An arginine stands near the tip of the tail of NEDD8, a small ubiquitin-like protein, with its positive charge right beside a greasy leucine. That tail and the neighboring sheet were the site for the nanobody we will follow. Every structure and outcome here was computed, and none rests on a binding measurement.

The target sequence was: MLIKVKTLTGKEIEIDIDPTDKIQRIKERVEEKEGIPPSQQRLIFGGKQMGDDKPASEYSIEGGSVLHLVLALRGGL

The starting nanobody was: QVQLQESGGGLVQAGGSLRLSCVASGRTSSDLILVWFRQAPGKERKFVAAIDDDGTGYAESVKGRFTISRDNAKNTVHLQMNSLKPEDTAVYYCHSHNPFTFEGYWGKGTQVTVSS

Folding the sequences together gives this model.
Amino acid sequence: MLIKVKTLTGKEIEIDIDPTDKIQRIKERVEEKEGIPPSQQRLIFGGKQMGDDKPASEYSIEGGSVLHLVLALRGGL
Amino acid sequence: QVQLQESGGGLVQAGGSLRLSCVASGRTSSDLILVWFRQAPGKERKFVAAIDDDGTGYAESVKGRFTISRDNAKNTVHLQMNSLKPEDTAVYYCHSHNPFTFEGYWGKGTQVTVSS
């Protein structure tokens, strides 16, 4: 399924994932496109921070969903 | 609603140093992440460094050469750039990022030119 990640510049990047893919895999795809290490990424959907080891389906992420990328310095959560 | 003004750009020889400043005014808060981006001619803006209350982050290409710091008393963020290379030539932009509202504001940029 195709999802979008809205980056710090306001650009939306498209990422193709399966509903069973972990959030960490989404961060790896973002690194490939944006150069931000996954450890410095926080992905937000529905106002929730998401756990790296959880599948996308746990957060009701579907085709056409828009995730927000923010920076998480020192991984403080 | 947040205004950002960069300064400290200029022409410098390779191996030299520059210190950039970004002054934030308006509706600032402790939740803001202050970010440096740079844009080389004909390229997209790329992440350089960021700072918030929890720490700092750097792009791999500048780690060990650039240091971001913050002076909270003056709402000012600095980027100390050491061991500059010609590939560091770019317009450097200050960006404020609110991780809760997703609002972002940009400064007008400051030119850094590194001659060989």

Residues are numbered sequentially along each chain, without an antibody numbering scheme. At the outset, the nanobody's CDR3 lay on the target's Leu8, Ile44, His68 and Val70. CDR1 met the target's Leu71, CDR2 met Leu73 and Arg74 in the tail, and the framework reached Leu8, Thr9 and Lys11. Each design was built on the running best and compared with it.

We began with G57Y in CDR2, which scored below the starting nanobody. Gly57 had only grazed the target's Gln40 and Leu73, and with tyrosine there no reliable binding arrangement emerged. Perhaps the ring lacked room, or the loop needed glycine's flexibility. The starting sequence stayed.

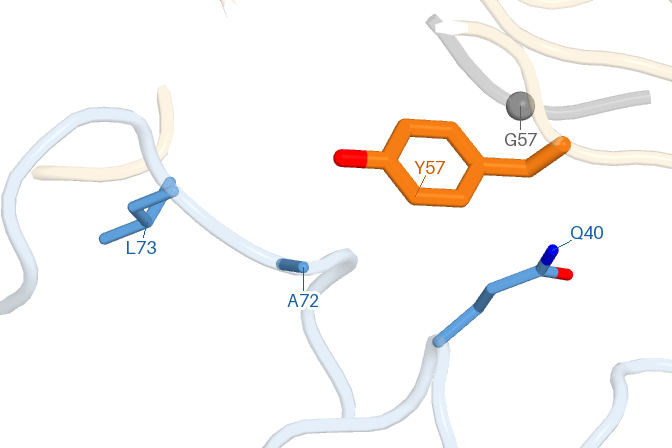
G57Y is shown near the target's Gln40, Ala72 and Leu73, with the old residue in gray, the new one in orange and target residues in blue. Throughout, dashed lines are the polar contacts of just the one model drawn; only those that persist from model to model count as bonds in the text.

Next came Y58S in CDR2 with F102M in CDR3, and predicted affinity increased. Tyr58 had brushed the target's Gln40, while the smaller serine brushed both Gln40 and Pro37. Methionine covered the same Ile44, His68 and Val70 as phenylalanine had. Elsewhere, the binder's Ile33, Val35 and Glu44 gained packing against Leu73, Leu71 and Lys11 respectively, while its His95 lost a hydrogen bond to the Leu8 backbone. This design alone could not apportion the credit, and both substitutions were carried forward.

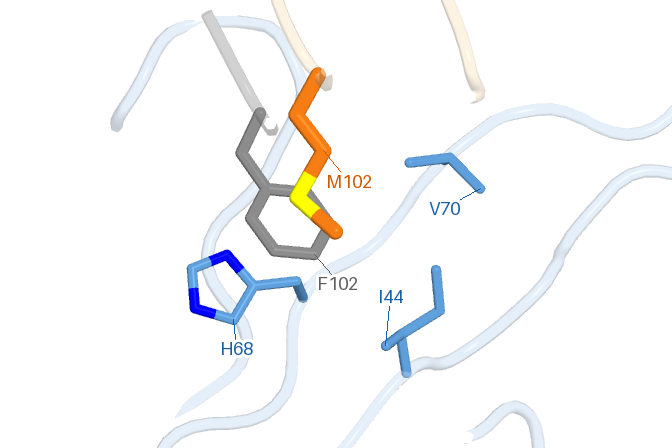
F102M is shown with the target's Ile44, His68 and Val70.

G55V, in CDR2, was favored by the calculation. Where glycine had hardly reached the target's Leu73, valine rested against both Leu73 and Arg74. The binder's Asp52 and Asp53 gained salt bridges to that arginine, and Asp52 a backbone hydrogen bond, although Asp54 stopped packing against it. A modest nonpolar side chain plausibly helped seat the tail beside the acidic loop. This became the running best.

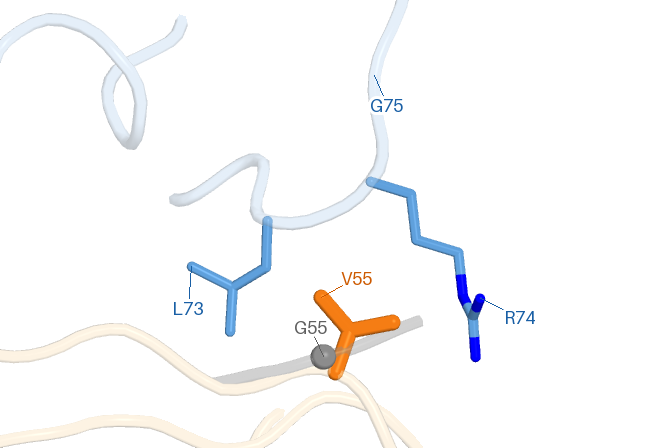
G55V is shown with the target's Leu73, Arg74 and Gly75.

The pair I33L and V55I scored far below it and was dropped. Ile33, in CDR1, had lain against the target's Leu71 and Leu73, and Val55 against Leu73 and Arg74. Both replacements stayed hydrophobic, yet the complex could not be modelled with confidence. Shape may have mattered at either position.

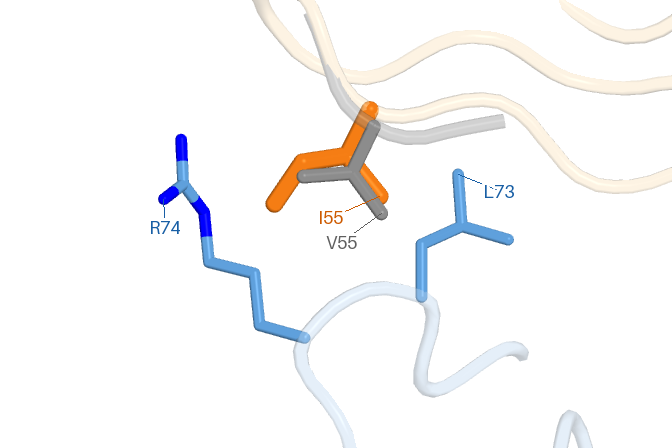
V55I is shown beside the target's Leu73 and Arg74.

Combining I33T, D52S and T56L was computed to be very unfavorable, and yielded no dependable complex. Threonine put a hydroxyl where Ile33 had met the target's two leucines, and serine removed the charge Asp52 had offered Arg74. Thr56 had only skimmed Leu73. Either of the first two substitutions could have been costly, but none was isolated or kept.

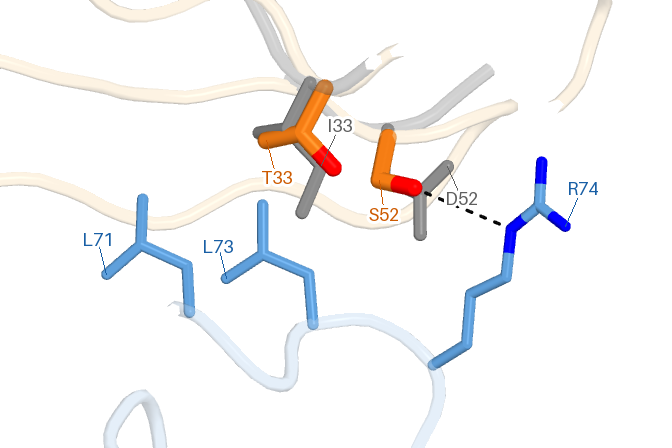
D52S and I33T are shown with the target's Leu71, Leu73 and Arg74.

With V55Y and H97W, predicted affinity decreased sharply. Tyrosine kept valine's contacts with the target's Leu73 and Arg74. In CDR3, His97 had packed against Leu8, Val70 and Leu71 and hydrogen-bonded to the Leu71 backbone, whereas tryptophan retained only Leu8 and Val70. The binder's Val35, Glu44 and Ala50 also lost packing. The larger rings may have pushed the surfaces apart, and we stayed with the running best.

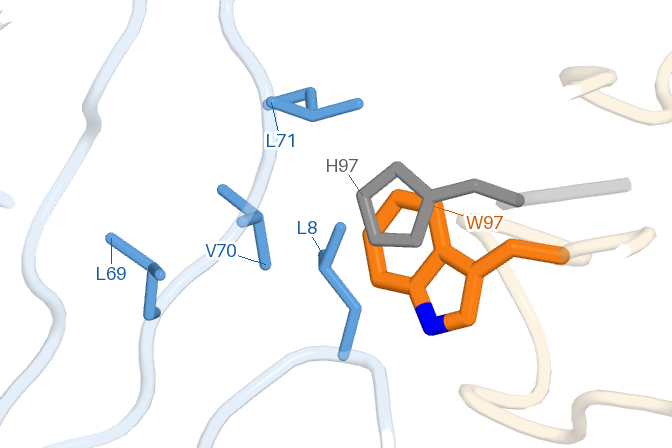
H97W is shown with the target's Leu8, Leu69, Val70 and Leu71.

The calculation strongly disfavored the trio G57V, S58Y and P99T, and it too was set aside. It added bulk at two CDR2 positions that had lightly touched the target's Gln40, and removed the CDR3 proline that had sat on Val70. No trustworthy complex remained to show which mattered.

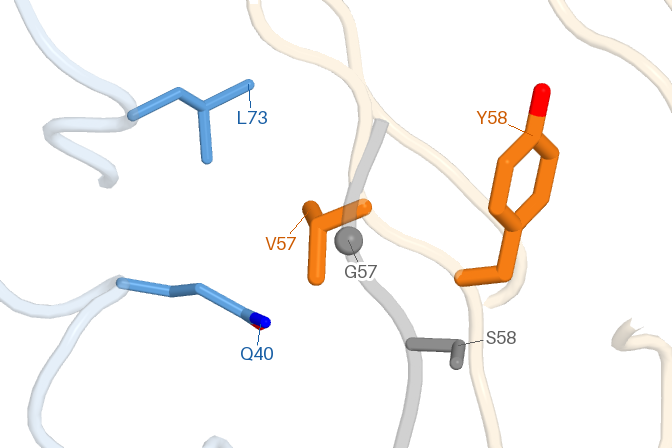
G57V and S58Y are shown near the target's Gln40 and Leu73.

I33G, T56M and G57T together were predicted to be very harmful and went no further. Glycine stripped away the side chain that had met the target's Leu71 and Leu73, while methionine and threonine enlarged residues that had scarcely met Leu73. Lost hydrophobic packing was a reasonable suspect, but the placement of the binder was too uncertain to check.

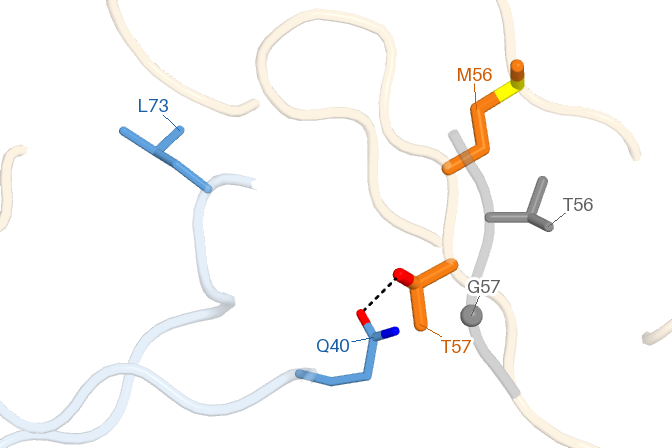
G57T and T56M are shown near the target's Gln40 and Leu73.

A design carrying I51G, D52Y and G57Y scored far below the running best, again without a credible complex. Ile51 had made only slight contact with the target's Leu73, but Asp52 had paired with Arg74, and tyrosine could not supply its charge. G57Y had also been unfavorable alone, so there were several grounds for suspicion. Nothing was kept.

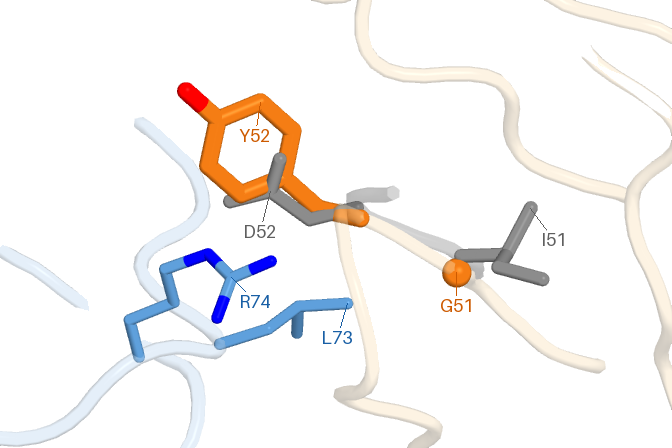
D52Y and I51G, laid onto the earlier design's pose, are shown with the target's Leu73 and Arg74.

For I51F, G57S and P99G, the calculation returned a large decrease in predicted affinity and no convincing arrangement. The binder's Ile51 and Gly57 had been marginal contacts, while Pro99 had pressed on the target's Val70. Glycine would give up that packing and might loosen CDR3, though the CDR2 substitutions could equally have been responsible. All three were discarded.

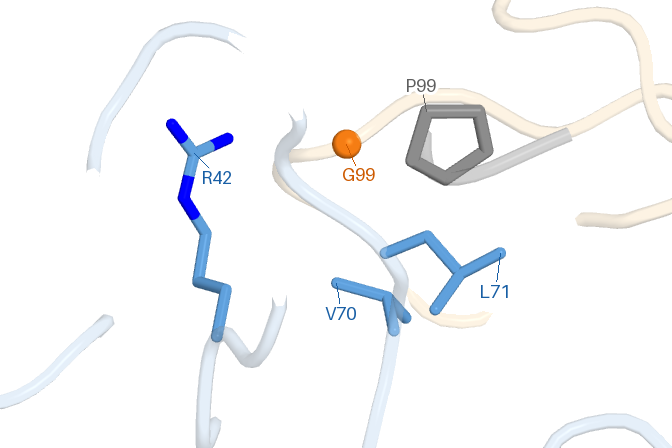
P99G is shown with the target's Arg42, Val70 and Leu71.

V35W with P99G was strongly disfavored and was not retained. Val35 had fitted against the target's Leu71, where tryptophan may have been too large, and Pro99's ring was again removed from Val70. With no well-defined complex, both explanations remained guesses.

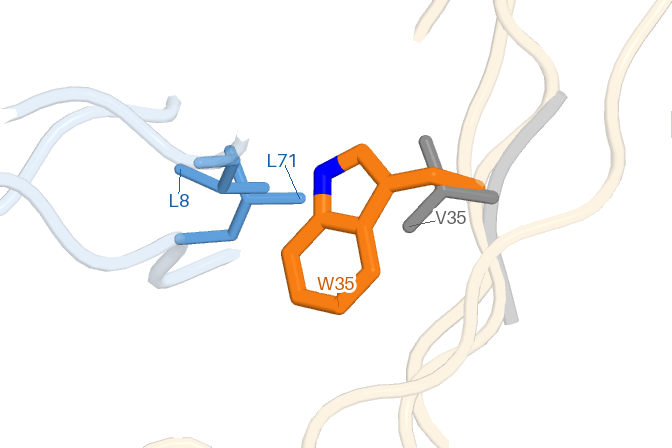
V35W, laid onto the earlier design's pose, is shown with the target's Leu8 and Leu71.

Then came I51L and D53S, which scored below the running best and left it in place. Leucine grazed the target's Leu73 just as isoleucine had, and serine exchanged Asp53's salt bridge with Arg74 for a hydrogen bond. The decline could have come from that exchange or from an effect of leucine on the loop's shape.

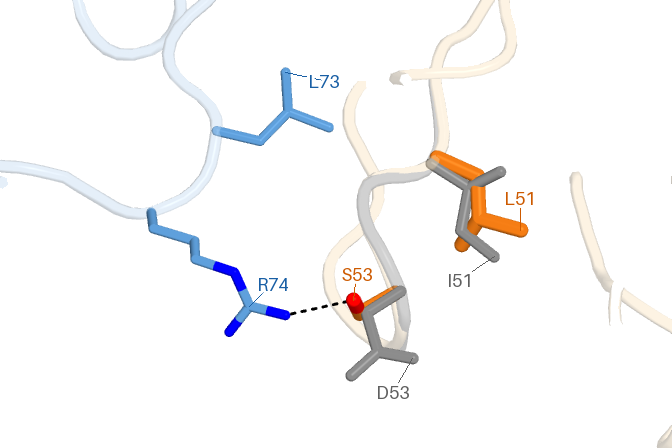
D53S and I51L are shown with the target's Leu73 and Arg74.

D53G, V55L and T56P, all in CDR2, were predicted to be helpful as a group and gave us a new running best. Notice that the contacts did not explain this. Gly53 hardly reached the target's Arg74, and the salt bridges from positions 53 and 54 were gone. Leu55 packed against Arg74 but no longer Leu73, and Pro56 skimmed Leu73 as threonine had. Glycine and proline may have favored a suitable turn. In this setting, at least, Asp53's charge was dispensable.

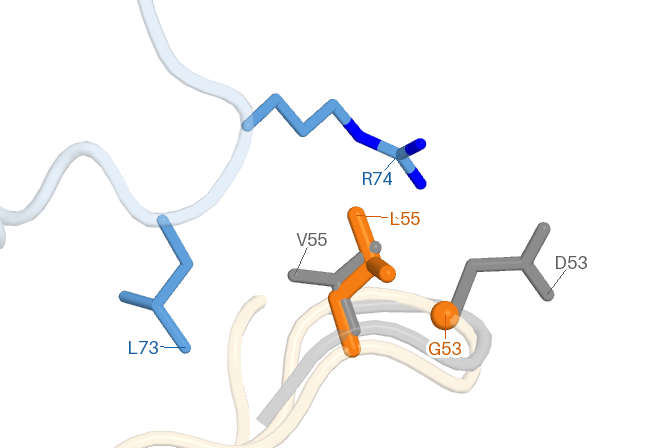
V55L and D53G are shown with the target's Leu73 and Arg74.

P56D on its own was computed to be highly unfavorable, so proline stayed. Both residues only brushed the target's Leu73, and the binder's Leu55 even gained packing there, so the contacts offered no explanation. Aspartate may have relaxed the turn, or placed an unwelcome charge near a leucine and beside the binder's Asp52 and Asp54.

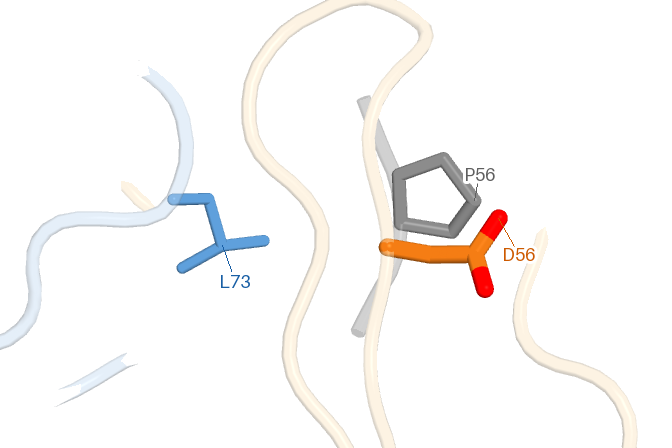
P56D is shown near the target's Leu73.

L55H with G57L scored far below the running best, which stood. Locally there was more contact: histidine added the target's Leu73 to Arg74, and leucine packed against Pro37, Gln40 and Leu73. But the binder's Val35 and Ala50 lost their packing on Leu71 and Leu73, and its Lys46 lost a hydrogen bond to the backbone of the target's Lys33. Extra bulk in CDR2 may have displaced the surrounding interface.

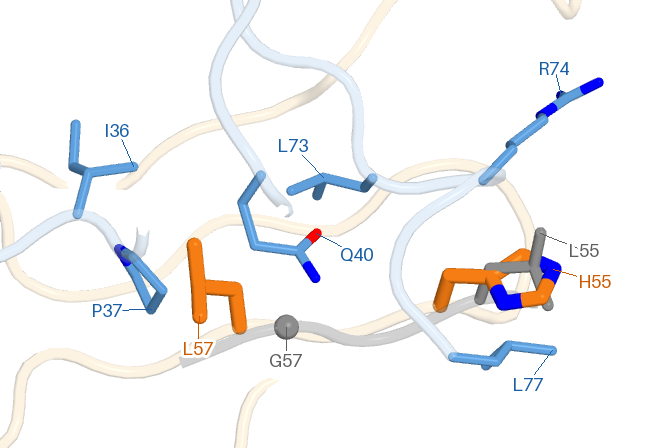
G57L and L55H are shown with the target's Ile36, Pro37, Gln40, Leu73, Arg74 and Leu77.

The reversal M102F was predicted to be harmless, scoring about level with the running best. Phenylalanine kept the target's His68 and Val70 but missed Ile44, and the binder's Ala50 lost its packing on Leu73. Methionine was retained. The tie hinted that the earlier gain owed more to Y58S than to F102M, although CDR2 had changed since then.

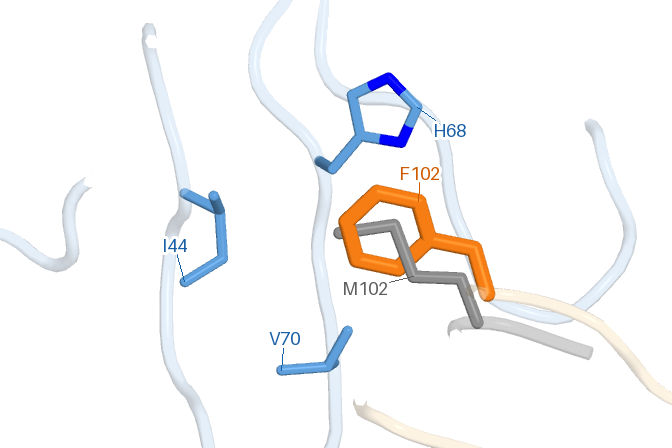
M102F is shown with the target's Ile44, His68 and Val70.

The best design overall therefore carried D53G, G55L, T56P, Y58S and F102M. It scored far above the starting nanobody, with moderate confidence in its predicted interface.

Its sequence was: QVQLQESGGGLVQAGGSLRLSCVASGRTSSDLILVWFRQAPGKERKFVAAIDGDLPGSAESVKGRFTISRDNAKNTVHLQMNSLKPEDTAVYYCHSHNPFTMEGYWGKGTQVTVSS

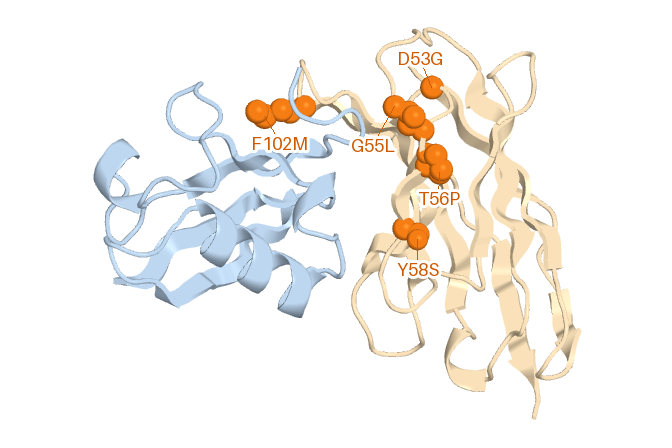
The whole final complex is shown with the target in pale blue, the binder in pale orange and side chains that differ from the start as orange spheres.

So what did this target want? The predictions favored close nonpolar packing along its sheet and tail: the binder's Ile33 and Val35 on Leu71, Ala50 on Leu73, Pro99 on Val70, and methionine or phenylalanine at 102 over His68 and Val70. His97 added both packing and a hydrogen bond to the Leu71 backbone. In the framework, Phe37 and Trp106 covered the target's Leu8–Thr9 loop, Phe47 met Ile36, and Glu44 paired with Lys11. For the target's Arg74, the favored design offered aspartate at 52 and a medium aliphatic side chain at 55, in a loop with Gly53, Pro56, Gly57 and Ser58.

The predictions argued against aspartate at 56 and against replacing Gly57, since every design that replaced it scored lower. Designs with large rings at 35, 55 or 97, or without Ile33, Asp52 or Pro99, also fared poorly, though always with other substitutions present. Throughout, the calculation seemed to favor preserving the fit of the whole surface over adding contacts at one spot.